Shaping a minibinder for a DUF3010 protein

A phenylalanine sat in the middle of the binding site, on a strand whose backbone was free to pair with a partner. It belonged to the target, a DUF3010 domain-containing protein from Gammaproteobacteria. All the structures described here were computer models, and the binding outcomes were predicted from them rather than measured.

The target sequence: MKIFAVELKGKEANLCLLSLKQGMFSIPDCRSQKLVLSDAFDNQQMRQFQKSFQKLIEDYQVEHVVIKTRETRGKHAGSAESFKMETAIQLIADLDVTFISNADIKEKLKRNPLSVDFRGTGLRQFQENAFVAGYAFLSK

The starting binder, 78 residues long: HEEEEEEEELEIMKRLLRNALRQFPVEFSPEKLKKFEKFQKRLQELVEKGKSEEFYKEYEEFKKFVEELKKEYLKRNQ

The two are predicted to dock like this:
């Protein structure tokens, strides 16, 4: 199963392409590590964000998208842009989207400890949260 | 010519190392996971030391180990 794991933070969508086959976890090459939504009040930028994300899904033959959730209210709530990016992704036709919370990730990691050296993966540091969310989603 | 060949050889080793570091088993015993990690660590050391002949030998053993893991997975899921 090949997935795109996503962390939506501020004005950025941090991306991680992941695969699990025959008990082997892999990180395929991906041309994009991040997408940016500079102005969520600009309709063309919103459409371009959605189109750019859909293009990545198509080009990498992604089967499923996993989005790490965030708080909707309070001091630590996600940005308005993060929820607009989330909505744009959810509305892409024929795309399967699943949400994973920090609590879900913690529980999965308890059952399936992550022993990989992240620094050796070649992923950028800002992708780590997306990577861990995707790993947790793909783990039993 | 030798310097250019050494730089090309290093880039090939780095590419193979990156492929090895981007894989990891998740449905296997702790002993198999640790052995996999030892391969990755050894391959990284060999690239850092520029020991290409030893690197390719170790990389072939790594590939054999990956094939062993795939065979084990298939048997377990029959």
């Amino acid at each position: 199963m090949k997935i795109f794991a996503v962390e939506l933070k501020g004005k950025e969508a941090n991306l991680c392409l992941l695969s699990l086959k025959q008990g082997m976890f892999s990180i395929p090459d991906c041309r994009s590590q991040k997408l940016v939504l500079s102005d969520a009040f600009d309709n063309q930028q919103m459409r371009q964000f959605q189109k750019s994300f859909q293009k990545l899904i198509e080009d990498y033959q992604v089967e499923h998208v996993v989005i790490k959730t965030r708080e909707t209210r309070g001091k630590h709530a996600g940005s308005a842009e993060s929820f607009k990016m989330e909505t744009a992704i959810q509305l892409i036709a024929d795309l399967d989207v699943t949400f994973i919370s920090n609590a879900d990730i913690k529980e999965k990691l308890k059952r399936n400890p992550l022993s990989v050296d992240f620094r050796g993966t070649g992923l950028r540091q800002f992708q780590e949260n997306a990577f861990v969310a995707g790993y947790a989603f793909l783990s039993k | 010519h030798e310097e250019e060949e050494e730089e090309e050889e290093l880039e090939i080793m780095k590419r193979l190392l990156r492929n090895a570091l981007r894989q990891f088993p998740v449905e296997f015993s702790p002993e198999k996971l640790k052995k996999f990690e030892k391969f990755q660590k050894r391959l990284q050391e060999l690239v850092e030391k520029g020991k290409s002949e030893e690197f390719y030998k170790e990389y072939e053993e790594f590939k054999k180990f990956v094939e062993e893991l795939k065979k084990e997975y298939l048997k377990r899921n029959q």

The binder had three helices and a short strand, which lay alongside that phenylalanine, the target's Phe25. Each mutant was made from the best design so far, called the baseline, and compared with it.

For L21Q+R22S, predicted binding was lower. In the binder's first helix, Arg22 had formed a salt bridge with the target's Asp29 and a hydrogen bond to the backbone of its Thr121. Serine lost both, while position 21 only grazed the target before and after. The arginine seemed the likelier cause, though the pair could not settle that.

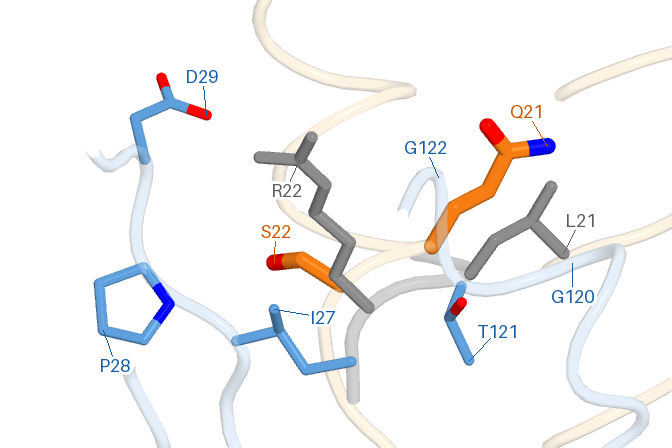
L21Q+R22S near the target's Ile27, Asp29 and Thr121, with old side chains in gray, new ones in orange and target residues in blue. Only one of the repeated predictions is pictured each time, with dashes for its possible hydrogen bonds; only those that persist from model to model count as bonds in the text.

When the binder took on R22L alone, its modelled engagement was impaired. Leucine kept the backbone hydrogen bond to the target's Ile27 and still touched its Thr121, but could not replace arginine's polar contacts. Together with the serine result, this suggested that a positive charge opposite the target's Asp29 mattered.

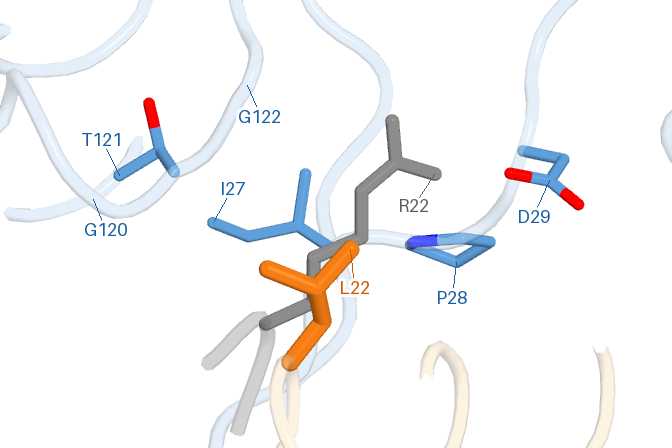
R22L beside the target's Ile27, Asp29 and Thr121.

The L17V+K41E mutant showed essentially unchanged predicted binding. Neither position, in the binder's first and second helices respectively, had a steady target contact before or after, which may explain why even a charge reversal was tolerated. The starting design remained the baseline.

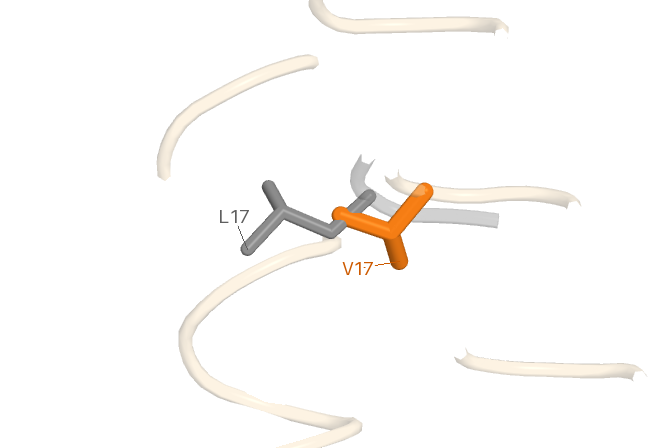
L17V, with no target residue close enough to be drawn.

For V47I, computed binding was higher, and this became the baseline. Neither valine nor the slightly larger isoleucine made steady contact from this spot in the second helix. Elsewhere, the binder's Arg18 and Arg22 reached the target's Gly122, and binder Leu21 met target Val116, while the binder's Phe28 and Phe36 lost contacts. Any effect was probably indirect, perhaps a shift in how the helices sat.

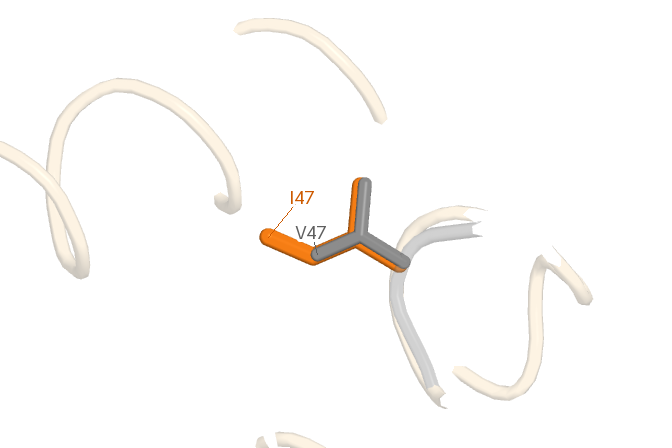
V47I, with the old binder laid onto the new pose and no target residue close enough to be drawn.

With Q44L+Y73N, the binder's predicted engagement was enhanced, and both edits were kept. In the third helix, Tyr73 had rested against the target's Gln22 and Gly23, whereas the smaller asparagine hydrogen-bonded to the Gln22 backbone. In the second helix, Leu44 brushed the target's Asp117, where glutamine had made no steady contact. An amide seemed well suited to exposed loop backbone, but neither edit was tested alone.

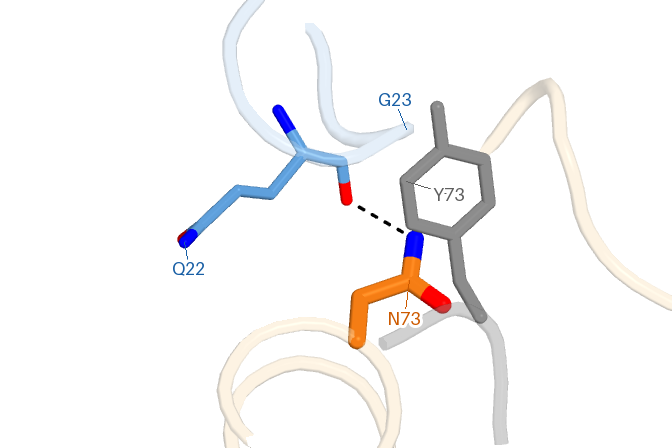
Y73N beside the target's Gln22 and Gly23.

The K70V mutant showed sharply reduced binding in the prediction. Lys70, in the binder's third helix, had only skimmed the target's Met24, and valine made fuller contact. Other contacts shifted both ways, with the binder gaining some at the target's Ser115, Asp117 and Gly120 and losing others at its Ile27, Val116 and Phe131. These changes did not clearly explain so large a drop.

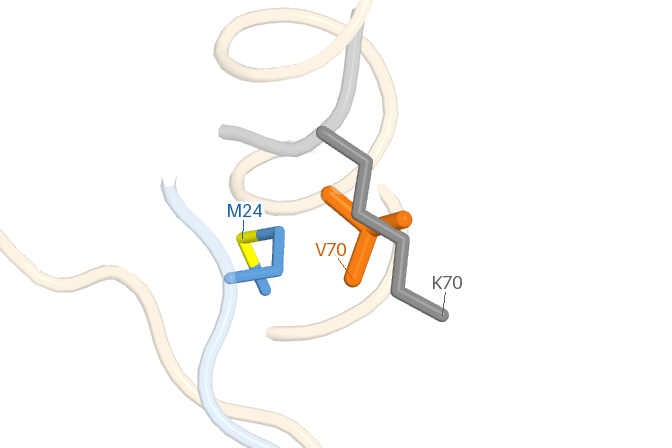
K70V beside the target's Met24.

For F24S+F28L, predicted binding was far lower. On the binder's strand, Phe24 had paired backbones with the target's Phe25 and nestled among its Ile27, Val116, Phe131 and Tyr135. In the following loop, binder Phe28 had touched the target's Gly23 and Met24. The mutant could not be placed reliably, so its contacts were unknown. A small polar serine plausibly suited this hydrophobic patch poorly, although F28L may have contributed.

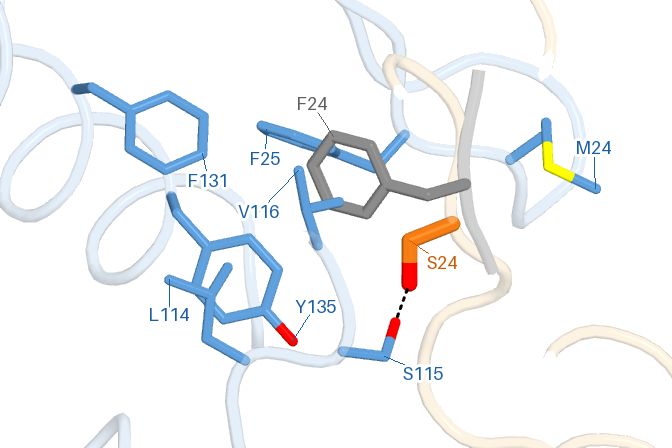
F24S with the target's Phe25, Val116, Phe131 and Tyr135.

When the binder took on F24V+E37M, its computed engagement was enhanced, and the pair joined the baseline. Val24 kept the backbone pairing and side-chain contact with the target's Phe25 while giving up phenylalanine's wider reach. In the second helix, Glu37 had leaned on the target's Ser115, and methionine only grazed it and neighbouring Leu114. A salt bridge also appeared between binder Glu27 and target Lys140. Valine's preference for strands may have helped, but the credit could not be divided.

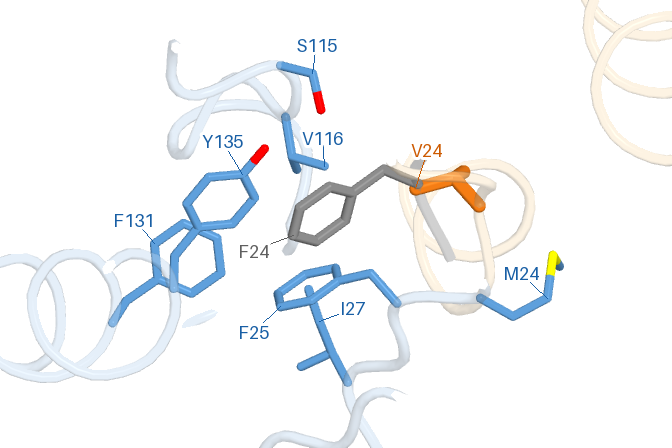
F24V with the target's Phe25, Ile27, Val116, Phe131 and Tyr135.

The V26M+F28M mutant showed improved predicted binding and became the baseline. In the binder's loop, Val26 had touched the target's Leu20, Gly23 and Phe25. Methionine kept the backbone bond to Gly23 and the contacts with Leu20 and Phe25, and extended to the target's Tyr135, Leu138 and Ser139. Binder Met28 touched target Ser115 more lightly than phenylalanine had. A long, flexible side chain filling a largely hydrophobic patch was the likeliest explanation, though V26M was never tested alone.

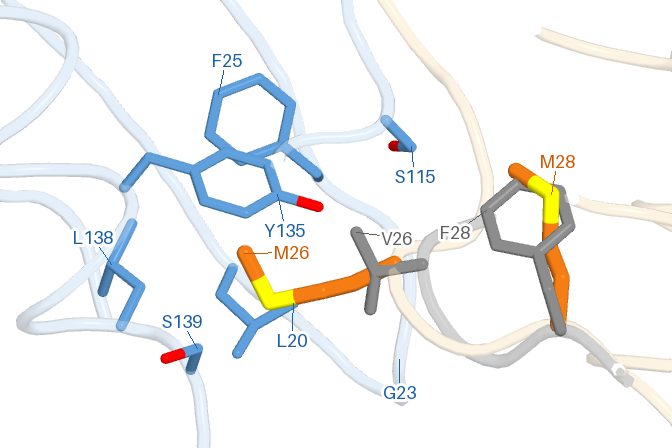
V26M+F28M with the target's Leu20, Phe25, Ser115, Tyr135 and Leu138.

For E27S+F36R, modelled binding was lower. Serine in the binder's loop gave up Glu27's salt bridge to the target's Lys140. In the second helix, Arg36 kept phenylalanine's contact with the target's Ser115 and added a hydrogen bond to its backbone. The lost charge pair may have outweighed that gain, or the arginine may have carried a cost of its own.

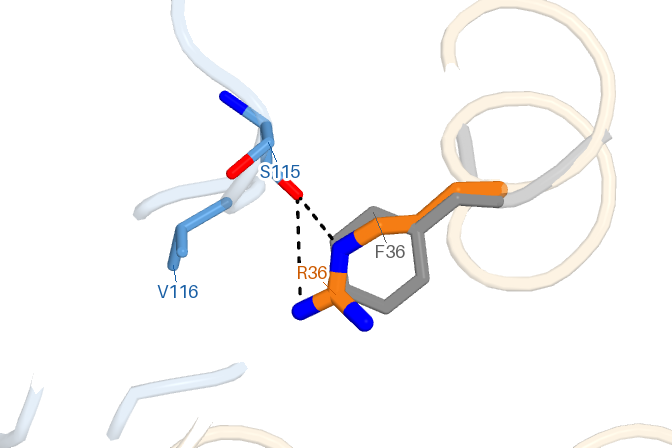
F36R beside the target's Ser115 and Val116.

With Q40N+N77H, the binder's expected engagement was impaired. From the second helix, Gln40 had hydrogen-bonded to the backbone of the target's Ser115 and Asp117. Asparagine, a carbon shorter, reached only Asp117. In the third helix, His77 preserved asparagine's bond to the target's Gln22 backbone and also touched its Gly23. That made the shortening at position 40 the stronger suspect.

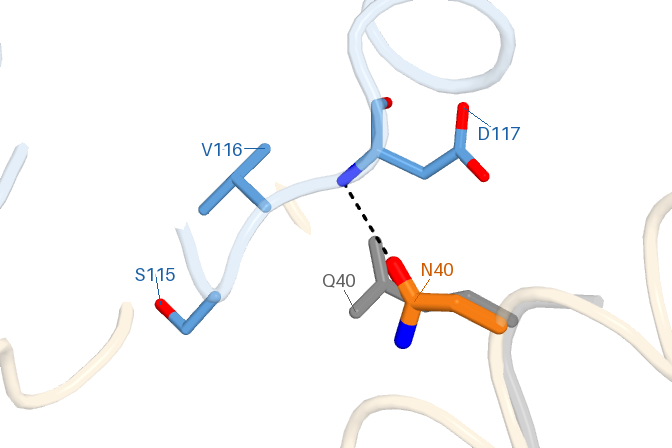
Q40N beside the target's Ser115, Val116 and Asp117.

The Q40L mutant showed greatly reduced predicted binding. Leucine's side chain could make none of glutamine's hydrogen bonds, and it merely brushed the target's Ser115, Val116 and Asp117. This single edit supported the idea that the target loop needed a polar partner long enough to bridge its backbone groups.

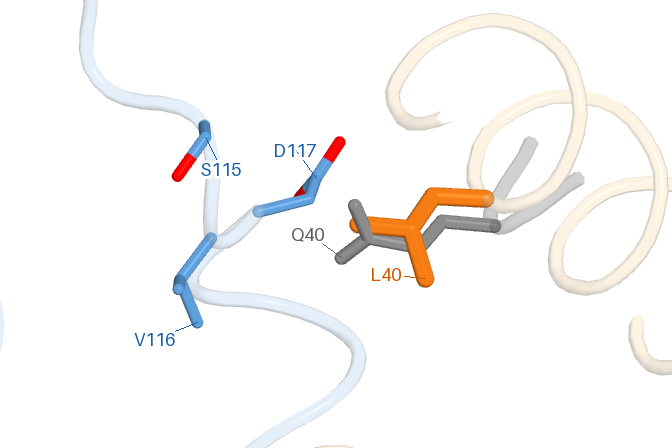
Q40L beside the target's Ser115, Val116 and Asp117.

For L44Y, computed binding was lower. By this stage the binder's Leu44 lay against the target's Asp117 and Arg119, and tyrosine kept only the Arg119 contact. The larger, rigid ring probably fitted this surface less well.

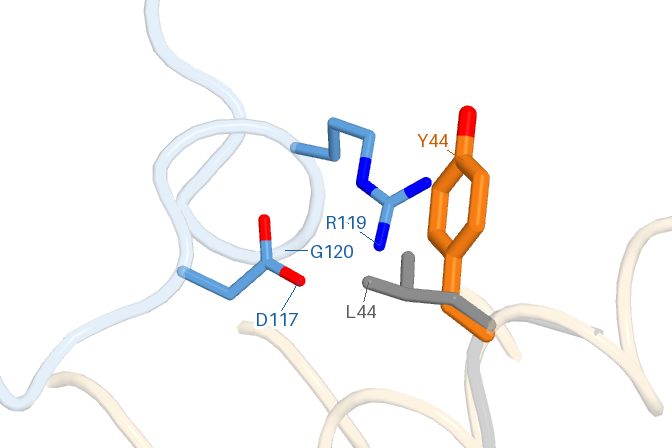
L44Y near the target's Asp117, Arg119 and Gly120.

When the binder took on L17V alone, its predicted engagement was preserved. Leu17 in the first helix now touched the target's Gly120, and valine did the same, so the extra length seemed unnecessary. The baseline kept leucine.

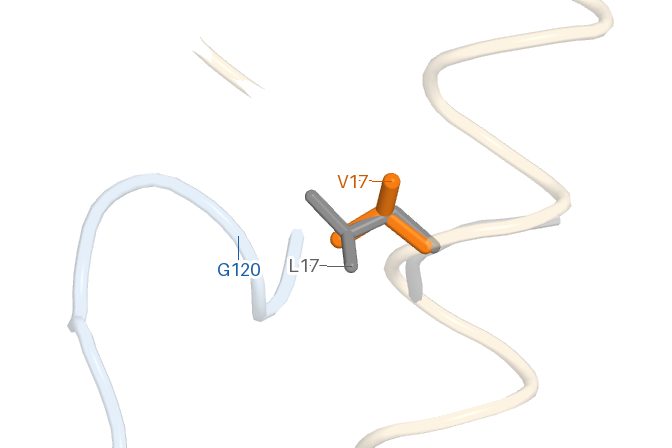
L17V beside the target's Gly120.

The V24M mutant showed reduced binding in the model. Methionine maintained the backbone pairing with the target's Phe25 but lost valine's close contact with that residue. Being hydrophobic was apparently not enough here, and valine's compact, branched shape may have suited the binder's strand better.

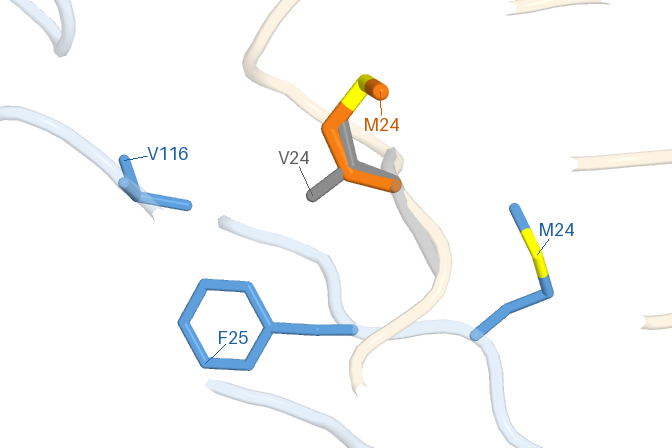
V24M near the target's Met24, Phe25 and Val116.

For N73H, predicted binding was steady, and the baseline kept asparagine. Histidine retained the hydrogen bond to the target's Gln22 backbone and the contact with its Gly23, and also reached its Met24. Meanwhile, binder Asn77 lost some contact with Gln22. Either polar side chain seemed able to serve this loop.

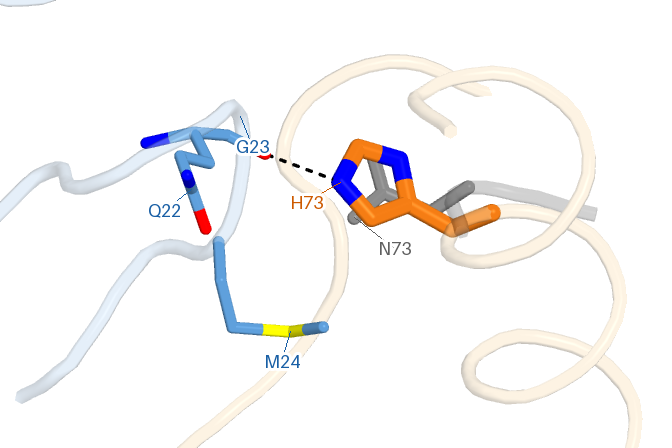
N73H beside the target's Gln22, Gly23 and Met24.

The best design overall carried F24V+V26M+F28M+E37M+Q44L+V47I+Y73N. It was predicted to bind far better than the start, and its interface was modelled with confidence.

The final sequence: HEEEEEEEELEIMKRLLRNALRQVPMEMSPEKLKKFMKFQKRLLELIEKGKSEEFYKEYEEFKKFVEELKKENLKRNQ

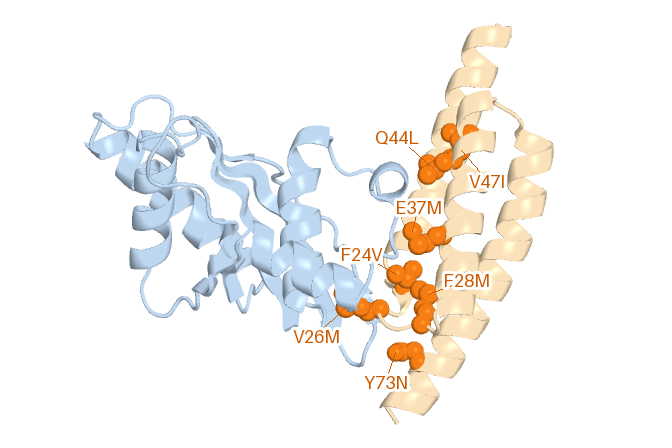
The whole final complex, with the target in pale blue, the binder in pale orange and side chains that differ from the start as orange spheres.

The predictions favored a binder whose positions 22, 24 and 26 paired backbones with the target's Ile27, Phe25 and Gly23. Along that stretch, the preferred side chains were arginine at 22 facing the target's Asp29, compact valine at 24, and methionine at 26 reaching toward the target's Tyr135 and Leu138. Glutamate at 27 complemented the target's Lys140, although the evidence for 26 and 27 came from paired edits.

From the binder's helices, the predictions favored polar side chains that bonded to the target's loop backbone: above all glutamine at 40 for Ser115 and Asp117, along with asparagine or histidine at 73 for Gln22. They also favored leucine over tyrosine at binder position 44 and, for less obvious reasons, lysine over valine at 70. The other changes they argued against were removing the charge at 22, placing serine or methionine at 24, and making position 40 shorter or nonpolar.